# A minibinder against a bacterial DUF2254 family protein

Target, a bacterial DUF2254 family protein: TPVPVHSLLFRTSEALTSRQEAELEKAVAFGDIESPENGPFGAIRTISDIALKALSPAVNDPSRAVQALDQIEAILIRLSPMIDAQEKELASRPDASVLRDWMRSWAEYVAAATDEIRQFGTTSIQIQRRLRALFADLASICPASQHQALSERVAVLDRGTDRWWNDPLDRRLSTVADPEGIGGAERE

Starting binder: KKKLIKKEIEEYEEESKEFFKRLEKLLKKLDDDGDGFDPDDLDYLTDEAIELIEAYDKLFKPLLED

In silico complex, binder last:
């Protein structure tokens, strides 16, 4: 009868090398945290949930959602240099693949912080304008490696503006974009 | 080096516990009565999130060094 896997792991832990000890210490440290839910990723995710609750039909308080976005921006500003340093360090260490799964990328942080708020706020010009400001502020201070995650989301906002705002007044309130963006296959 | 990592783990765990304890109270205010929620609650939560990020940064740097 095979030895239970749990039993085998206990026996091997006593013979660990110094490198295996370092890896086990990493696993214990992040196991005690239960991965991203107990760390900075969980924190950003949770503040985003406060904004989502404020946008719910039962609450319908976009000003509170904007306040949460103010806080999300402050947190992302602090996270930017930390994540950049972590990503550069991890890129030089292929043996850190387990730790890489725990330390979420910049794109993952930005997505967790803003994507659902953007989706729930598609009809709120207040939310769209605040998100545009948030992405612009971040782009002005973050390293180039972090720009794509921001520009992708600005592009999503731009496409939503074109699709959502058919009234000329609403287009003027939202952006300066060409309201006649008709590529014009036809001449008249 | 090992002693330093243990201290950073303890600080990180403490900051995480305090952040999520405060978060749980705030979410309860939102569920029970919006009147209990105010802008300062978000500021305090953000301050604690930044402390958690600082503790995480201190923990992570030693784990990547040989």
């Amino acid at each position: 009868t095979p030895v239970p896997v749990h039993s085998l792991l206990f026996r091997t832990s006593e013979a660990l090398t110094s490198r295996q000890e370092a890896e086990l210490e990493k696993a214990v440290a992040f196991g005690d945290i239960e991965s991203p839910e107990n760390g900075p990723f969980g924190a950003i995710r949770t503040i985003s949930d406060i904004a989502l609750k404020a946008l719910s039909p039962a609450v319908n308080d976009p000003s509170r959602a904007v306040q949460a976005l103010d806080q999300i921006e402050a947190i992302l500003i602090r996270l930017s240099p930390m994540i950049d340093a972590q990503e550069k360090e991890l890129a030089s260490r292929p043996d850190a693949s387990v730790l890489r799964d725990w330390m979420r990328s910049w794109a993952e942080y930005v997505a967790a912080a803003t994507d659902e708020i953007r989706q729930f706020g598609t009809t709120s010009i207040q939310i769209q304008r605040r998100l545009r400001a948030l992405f612009a502020d971040l782009a002005s201070i973050c390293p180039a490696s972090q720009h794509q995650a921001l520009s992708e989301r600005v592009a999503v906002l731009d496409r939503g503006t074109d699709r959502w705002w058919n009234d000329p007044l609403d287009r003027r309130l939202s952006t300066v974009a060409d309201p006649e963006g008709i590529g014009g296959a036809e001449r008249e | 080096k090992k002693k330093l990592i243990k201290k950073e783990i303890e600080e990180y765990e403490e900051e995480s516990k305090e952040f999520f304890k405060r978060l749980e109270k705030l979410l309860k205010k939102l569920d029970d009565d919006g009147d209990g929620f105010d802008p300062d609650d978000l500021d305090y939560l953000t301050d604690e999130a930044i402390e958690l990020i600082e503790a995480y940064d201190k923990l992570f740097k030693p784990l990547l060094e040989d």

All structures and changes in binding described here are computed predictions, not measurements.

## The first helix and its end

The first design carries F20H, in the binder's first helix, where F20 rests against target N38 and G42. Predicted binding is essentially unchanged, and the starting binder remains the parent. H20 hydrogen-bonds to the backbone of target E37, which may offset the lost packing.

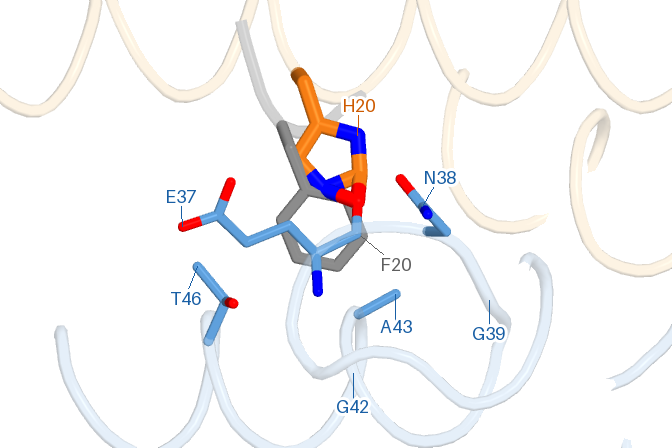
F20H near target E37, N38 and G42, with the old side chain gray, the new one orange and target residues blue. Only one of the repeated predictions is pictured each time, with dashes for its possible hydrogen bonds; only those that persist from model to model count as bonds in the text.

L30V alters a leucine at the end of that helix that lies against target I50 and K53. The design ranks worse. V30 reaches neither and only grazes target R64, so valine is probably too short.

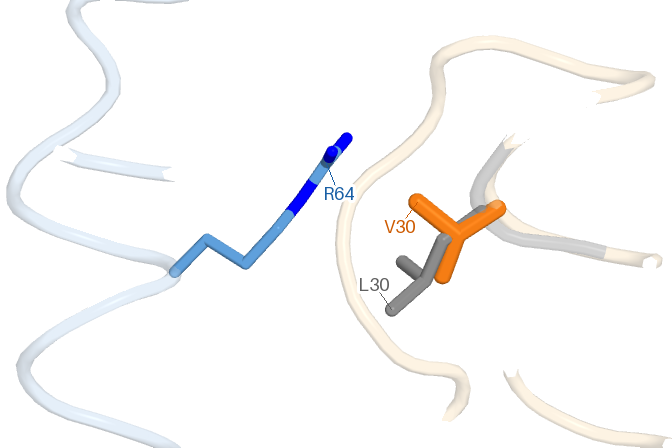
L30V beside target R64, with the old binder superimposed on the new pose.

## Both helices along the target's face

A49I/Y56H changes the second helix, where A49 touches target I75 and Y56 covers target F30, P40 and M82. The pair is computed to be unfavorable. I49 adds target A43 and I47, while H56 keeps P40 and hydrogen-bonds to target E34 but leaves F30 and M82. Either mutation could be responsible.

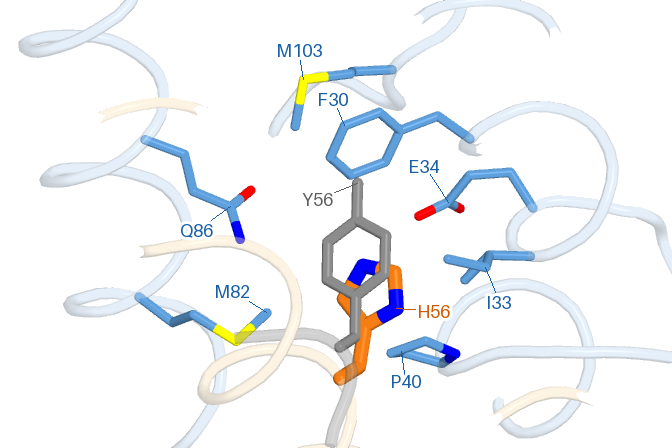
Y56H among target F30, E34, P40 and M82.

D31E/D57A replaces aspartates that form salt bridges, D31 with target K53 and D57 with target R78. The design is expected to be a weaker binder. E31 scarcely meets K53, and A57 retains only the aspartate's packing against target M82. Lost charge pairing is a plausible cause, though the two mutations cannot be separated.

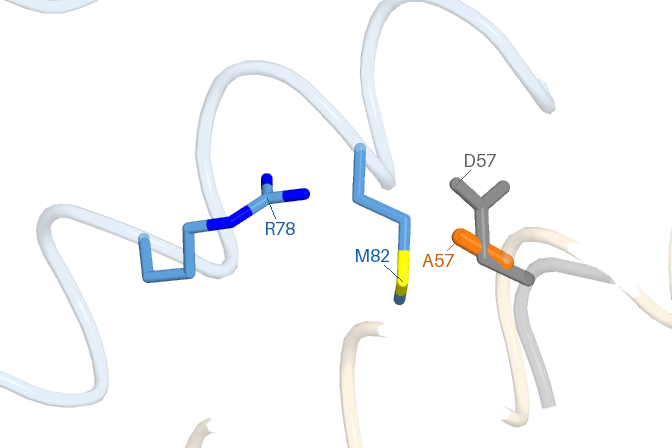
D57A beside target R78 and M82.

L27S swaps a first-helix leucine that just brushes target I50. The design ranks about level with the parent and is not kept. S27 hydrogen-bonds to target K53, apparently a fair exchange for so marginal a contact.

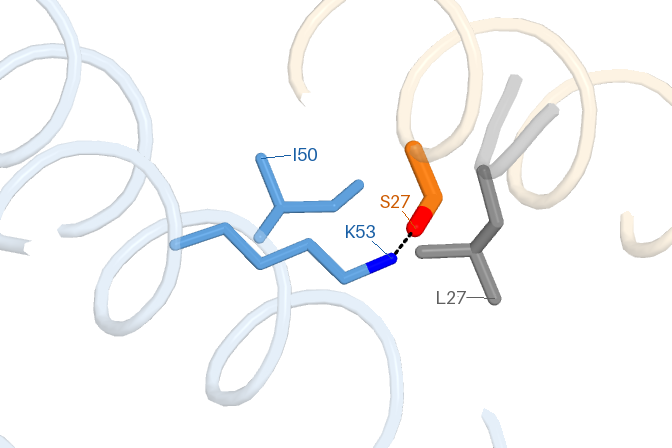
L27S near target I50 and K53.

A49I now comes alone, replacing the alanine against target I75. Predicted binding is reduced. I49 reaches target I47 as well, but binder L30 loses target I50 and K53, and binder F37 loses target R64. The bulkier side chain may wedge the surfaces apart, which could also contribute in A49I/Y56H.

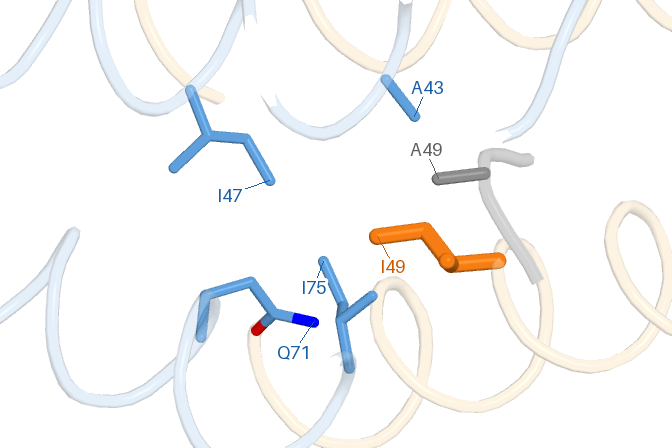
A49I among target A43, I47, Q71 and I75.

L52V shortens a second-helix leucine that sits on target G39. The design ranks worse. V52 still touches G39, but binder S16 loses its hydrogen bond to the target N38 backbone, and binder D57 its salt bridge to target R78. A β-branched side chain may seat the helix differently.

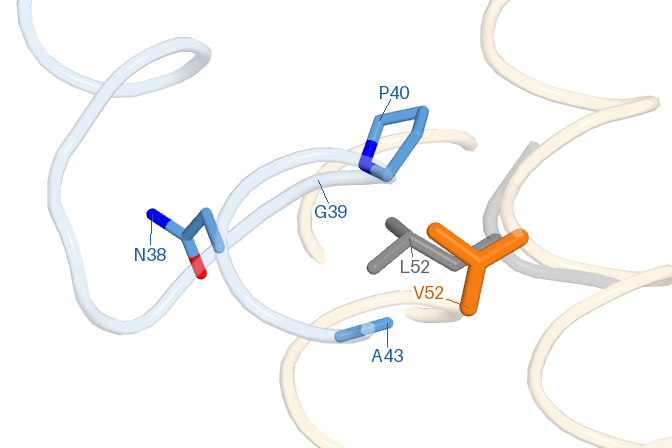
L52V near target N38, G39, P40 and A43.

F20K/L52I changes both the ring on target N38 and G42 and the leucine on target G39. The combination is computed to be unfavorable. K20 trades packing for a hydrogen bond to N38, and I52 adds target P40. Isoleucine is β-branched like valine, but the lysine may equally be at fault.

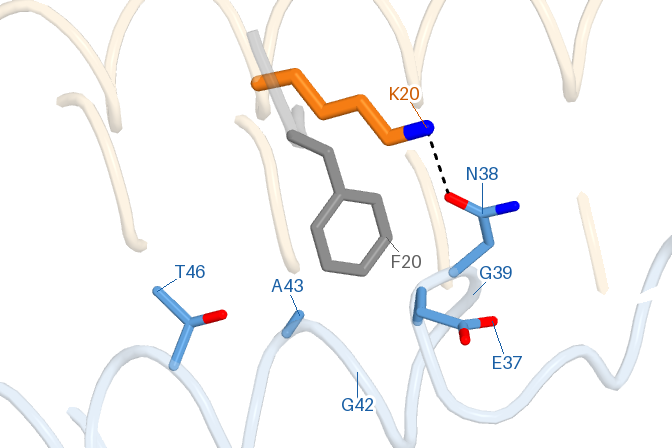
F20K near target E37, N38 and G42.

## The connecting loop and second helix

In F37L/F60Y, the parent's loop residue F37 touches target I50 and R64, and F60 touches target Q86, L99 and M103. Predicted binding is reduced. L37 keeps the same partners, while Y60 exchanges L99 for target F30 and hydrogen-bonds to target E34. The contacts do not explain the decline.

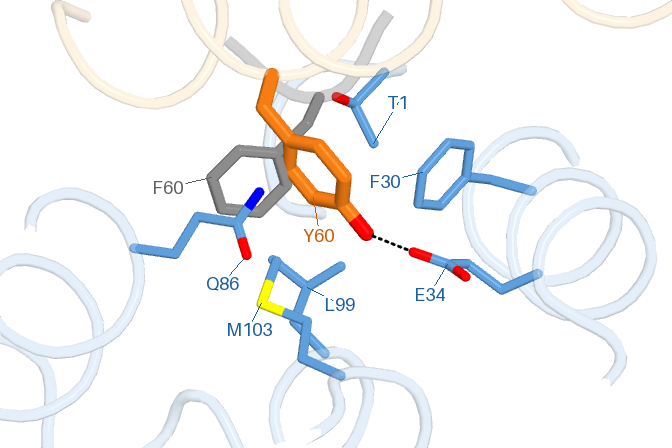
F60Y among target F30, E34, Q86, L99 and M103.

I50F replaces the binder's own I50, a second-helix residue with no lasting target contact. The design is expected to be a much stronger binder and becomes the parent. F50 lies against target A74, I75 and R78. The ring probably covers nonpolar surface that isoleucine cannot reach, including the aliphatic stem of the arginine. Far from the mutation, binder L4 now contacts target R19 and Q20 and makes a backbone hydrogen bond to target E23, so part of the gain may come from a wider rearrangement.

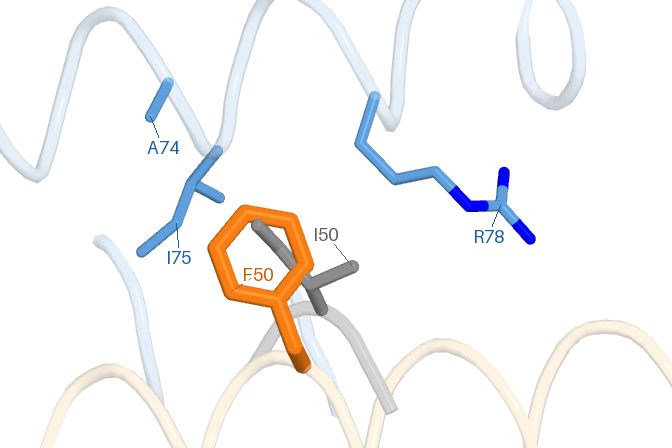
I50F against target A74, I75 and R78.

## The first helix and the binder's termini

L30V is applied to this parent, in which L30 also touches target I50 and K53. The design ranks worse. V30 holds K53 but not I50, again suggesting that leucine's reach matters.

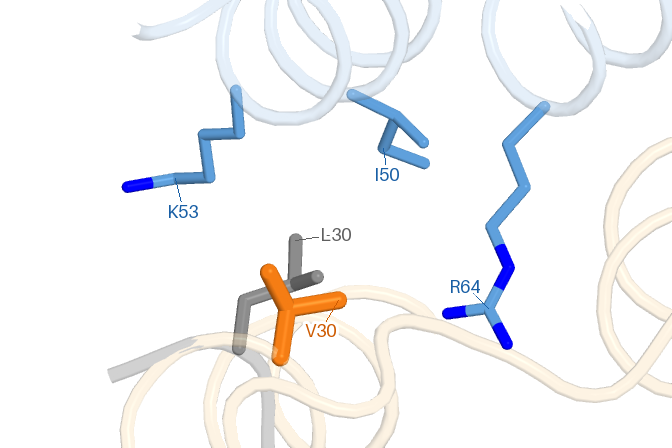
L30V near target I50, K53 and R64.

S16N replaces a first-helix serine that hydrogen-bonds to the backbone of target N38. Predicted binding is sharply reduced. N16 packs against N38 and hydrogen-bonds to it and to the target G39 backbone, but binder L4 and I5 lose target Q20, and L4 its bond to target E23. The larger side chain may displace the helix, at a cost that local hydrogen bonds do not repay.

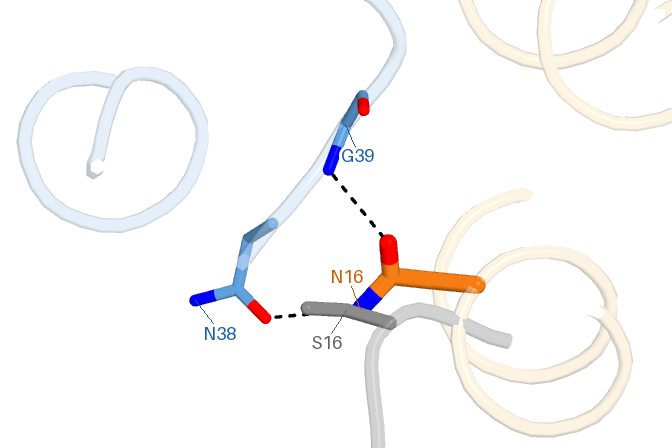
S16N beside target N38 and G39.

K2V/E54Y changes the N-terminal K2, which grazes target E23, and the second-helix E54, which forms a salt bridge with target R78. The pair is computed to be strongly unfavorable. V2 has no stable partner, Y54 hardly meets R78, and the binder shifts, with L4 leaving target R19, Q20 and E23. The broken salt bridge is a likely contributor, but neither mutation is tested alone.

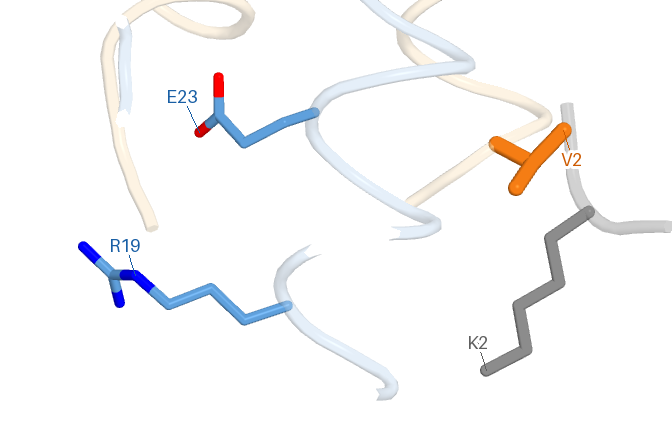
K2V near target R19 and E23.

I5L/E65N alters both tails: I5 packs against target Q20, E23 and L24, with a backbone hydrogen bond to E23, and E65 skims target T17. Predicted binding is about the same, and the parent stays. L5 keeps its packing on E23 and L24, and N65 remains peripheral, so the conserved hydrophobic contact may suffice.

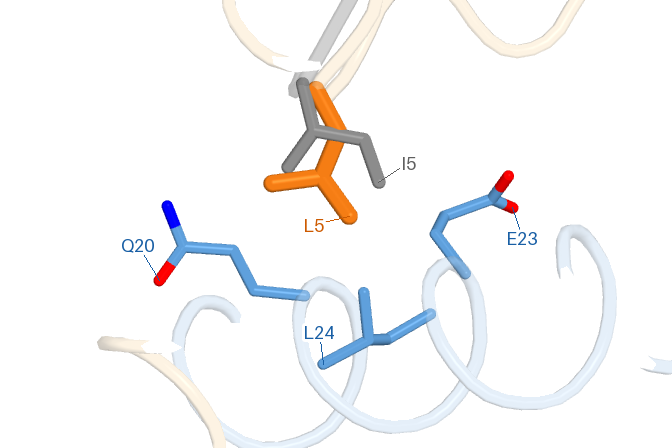
I5L beside target Q20, E23 and L24.

L23A/D31E changes the first helix, where L23 rests on target T46 and D31 pairs with target K53. The design ranks better and becomes the parent. A23 has little contact with T46, and E31 keeps the salt bridge. Binder F19 now reaches T46, L27 packs against target I50, and D43 hydrogen-bonds to target Q67. Less bulk at position 23 may let the neighbors settle closer, although the credit belongs to the pair.

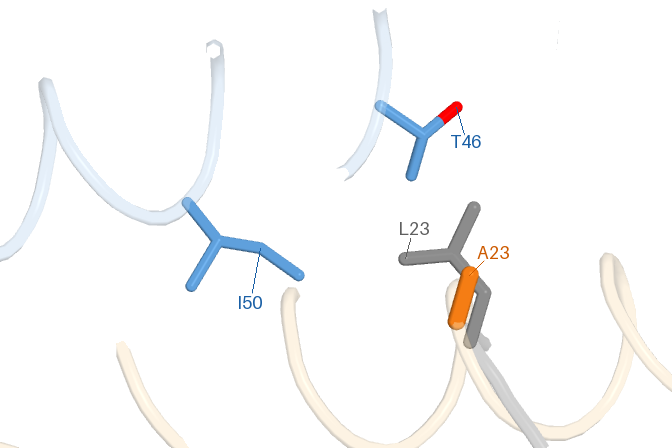
L23A near target T46 and I50.

E65I replaces the C-terminal tail's glutamate, which lightly touches target T17. The design is expected to be a weaker binder. I65 finds no steady partner, and binder L4 loses target L16, R19 and Q20. With no evident surface to bury against, isoleucine may suit the tail less than a polar residue, though the link to L4 is unclear.

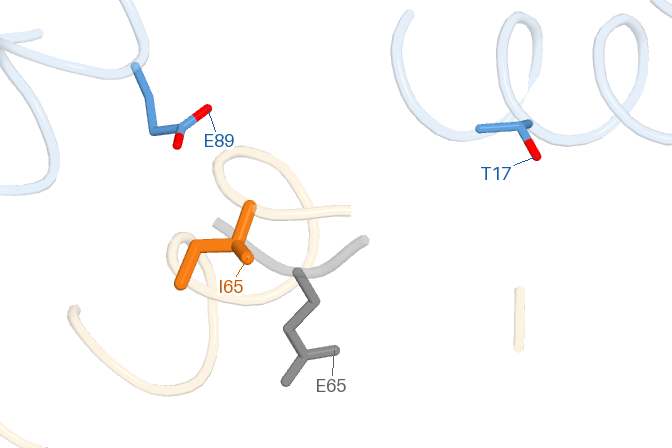
E65I near target T17 and E89.

## The complete interface

The best design carries L23A/D31E/I50F. It ranks far better than the starting binder, and its interface is predicted with confidence.

Final binder: KKKLIKKEIEEYEEESKEFFKRAEKLLKKLEDDGDGFDPDDLDYLTDEAFELIEAYDKLFKPLLED

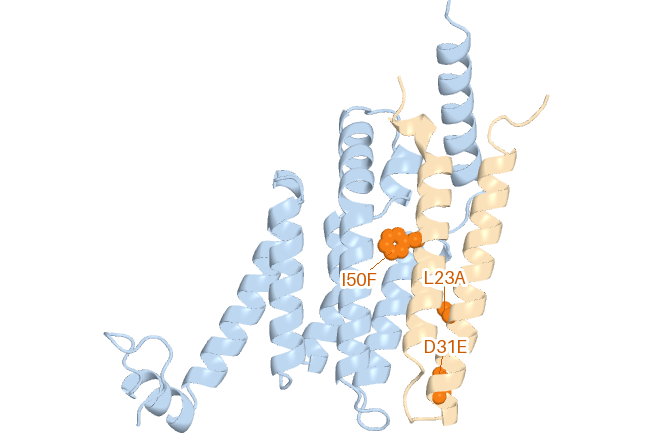
The final complex, with the target pale blue, the binder pale orange and side chains that differ from the start as orange spheres.

The predictions favor, above all, phenylalanine at binder position 50, spread over target A74, I75 and R78. They favor keeping the acidic E54 and D57 beside R78, and an acid at 31 opposite target K53, although these charges are never removed singly.

Hydrophobic residues carry much of the rest. Binder L30 meets target K53, F37 meets target I50 and R64, and L52 sits on target G39. Binder Y56 and F60 cover the region around target M82, W102 and M103, while L4 and I5 lie along the target helix bearing Q20 and E23.

Elsewhere the predictions favor small side chains: serine at 16 against the target N38 backbone, alanine at 49, and alanine at 23 when accompanied by E31. Histidine at 20 and serine at 27 are tolerated in the starting binder. The changes to avoid are added bulk at 16 or 49, valine at 30 or 52, and isoleucine at 65. A new local contact is no guarantee of better predicted binding, since it often comes with losses elsewhere on the interface.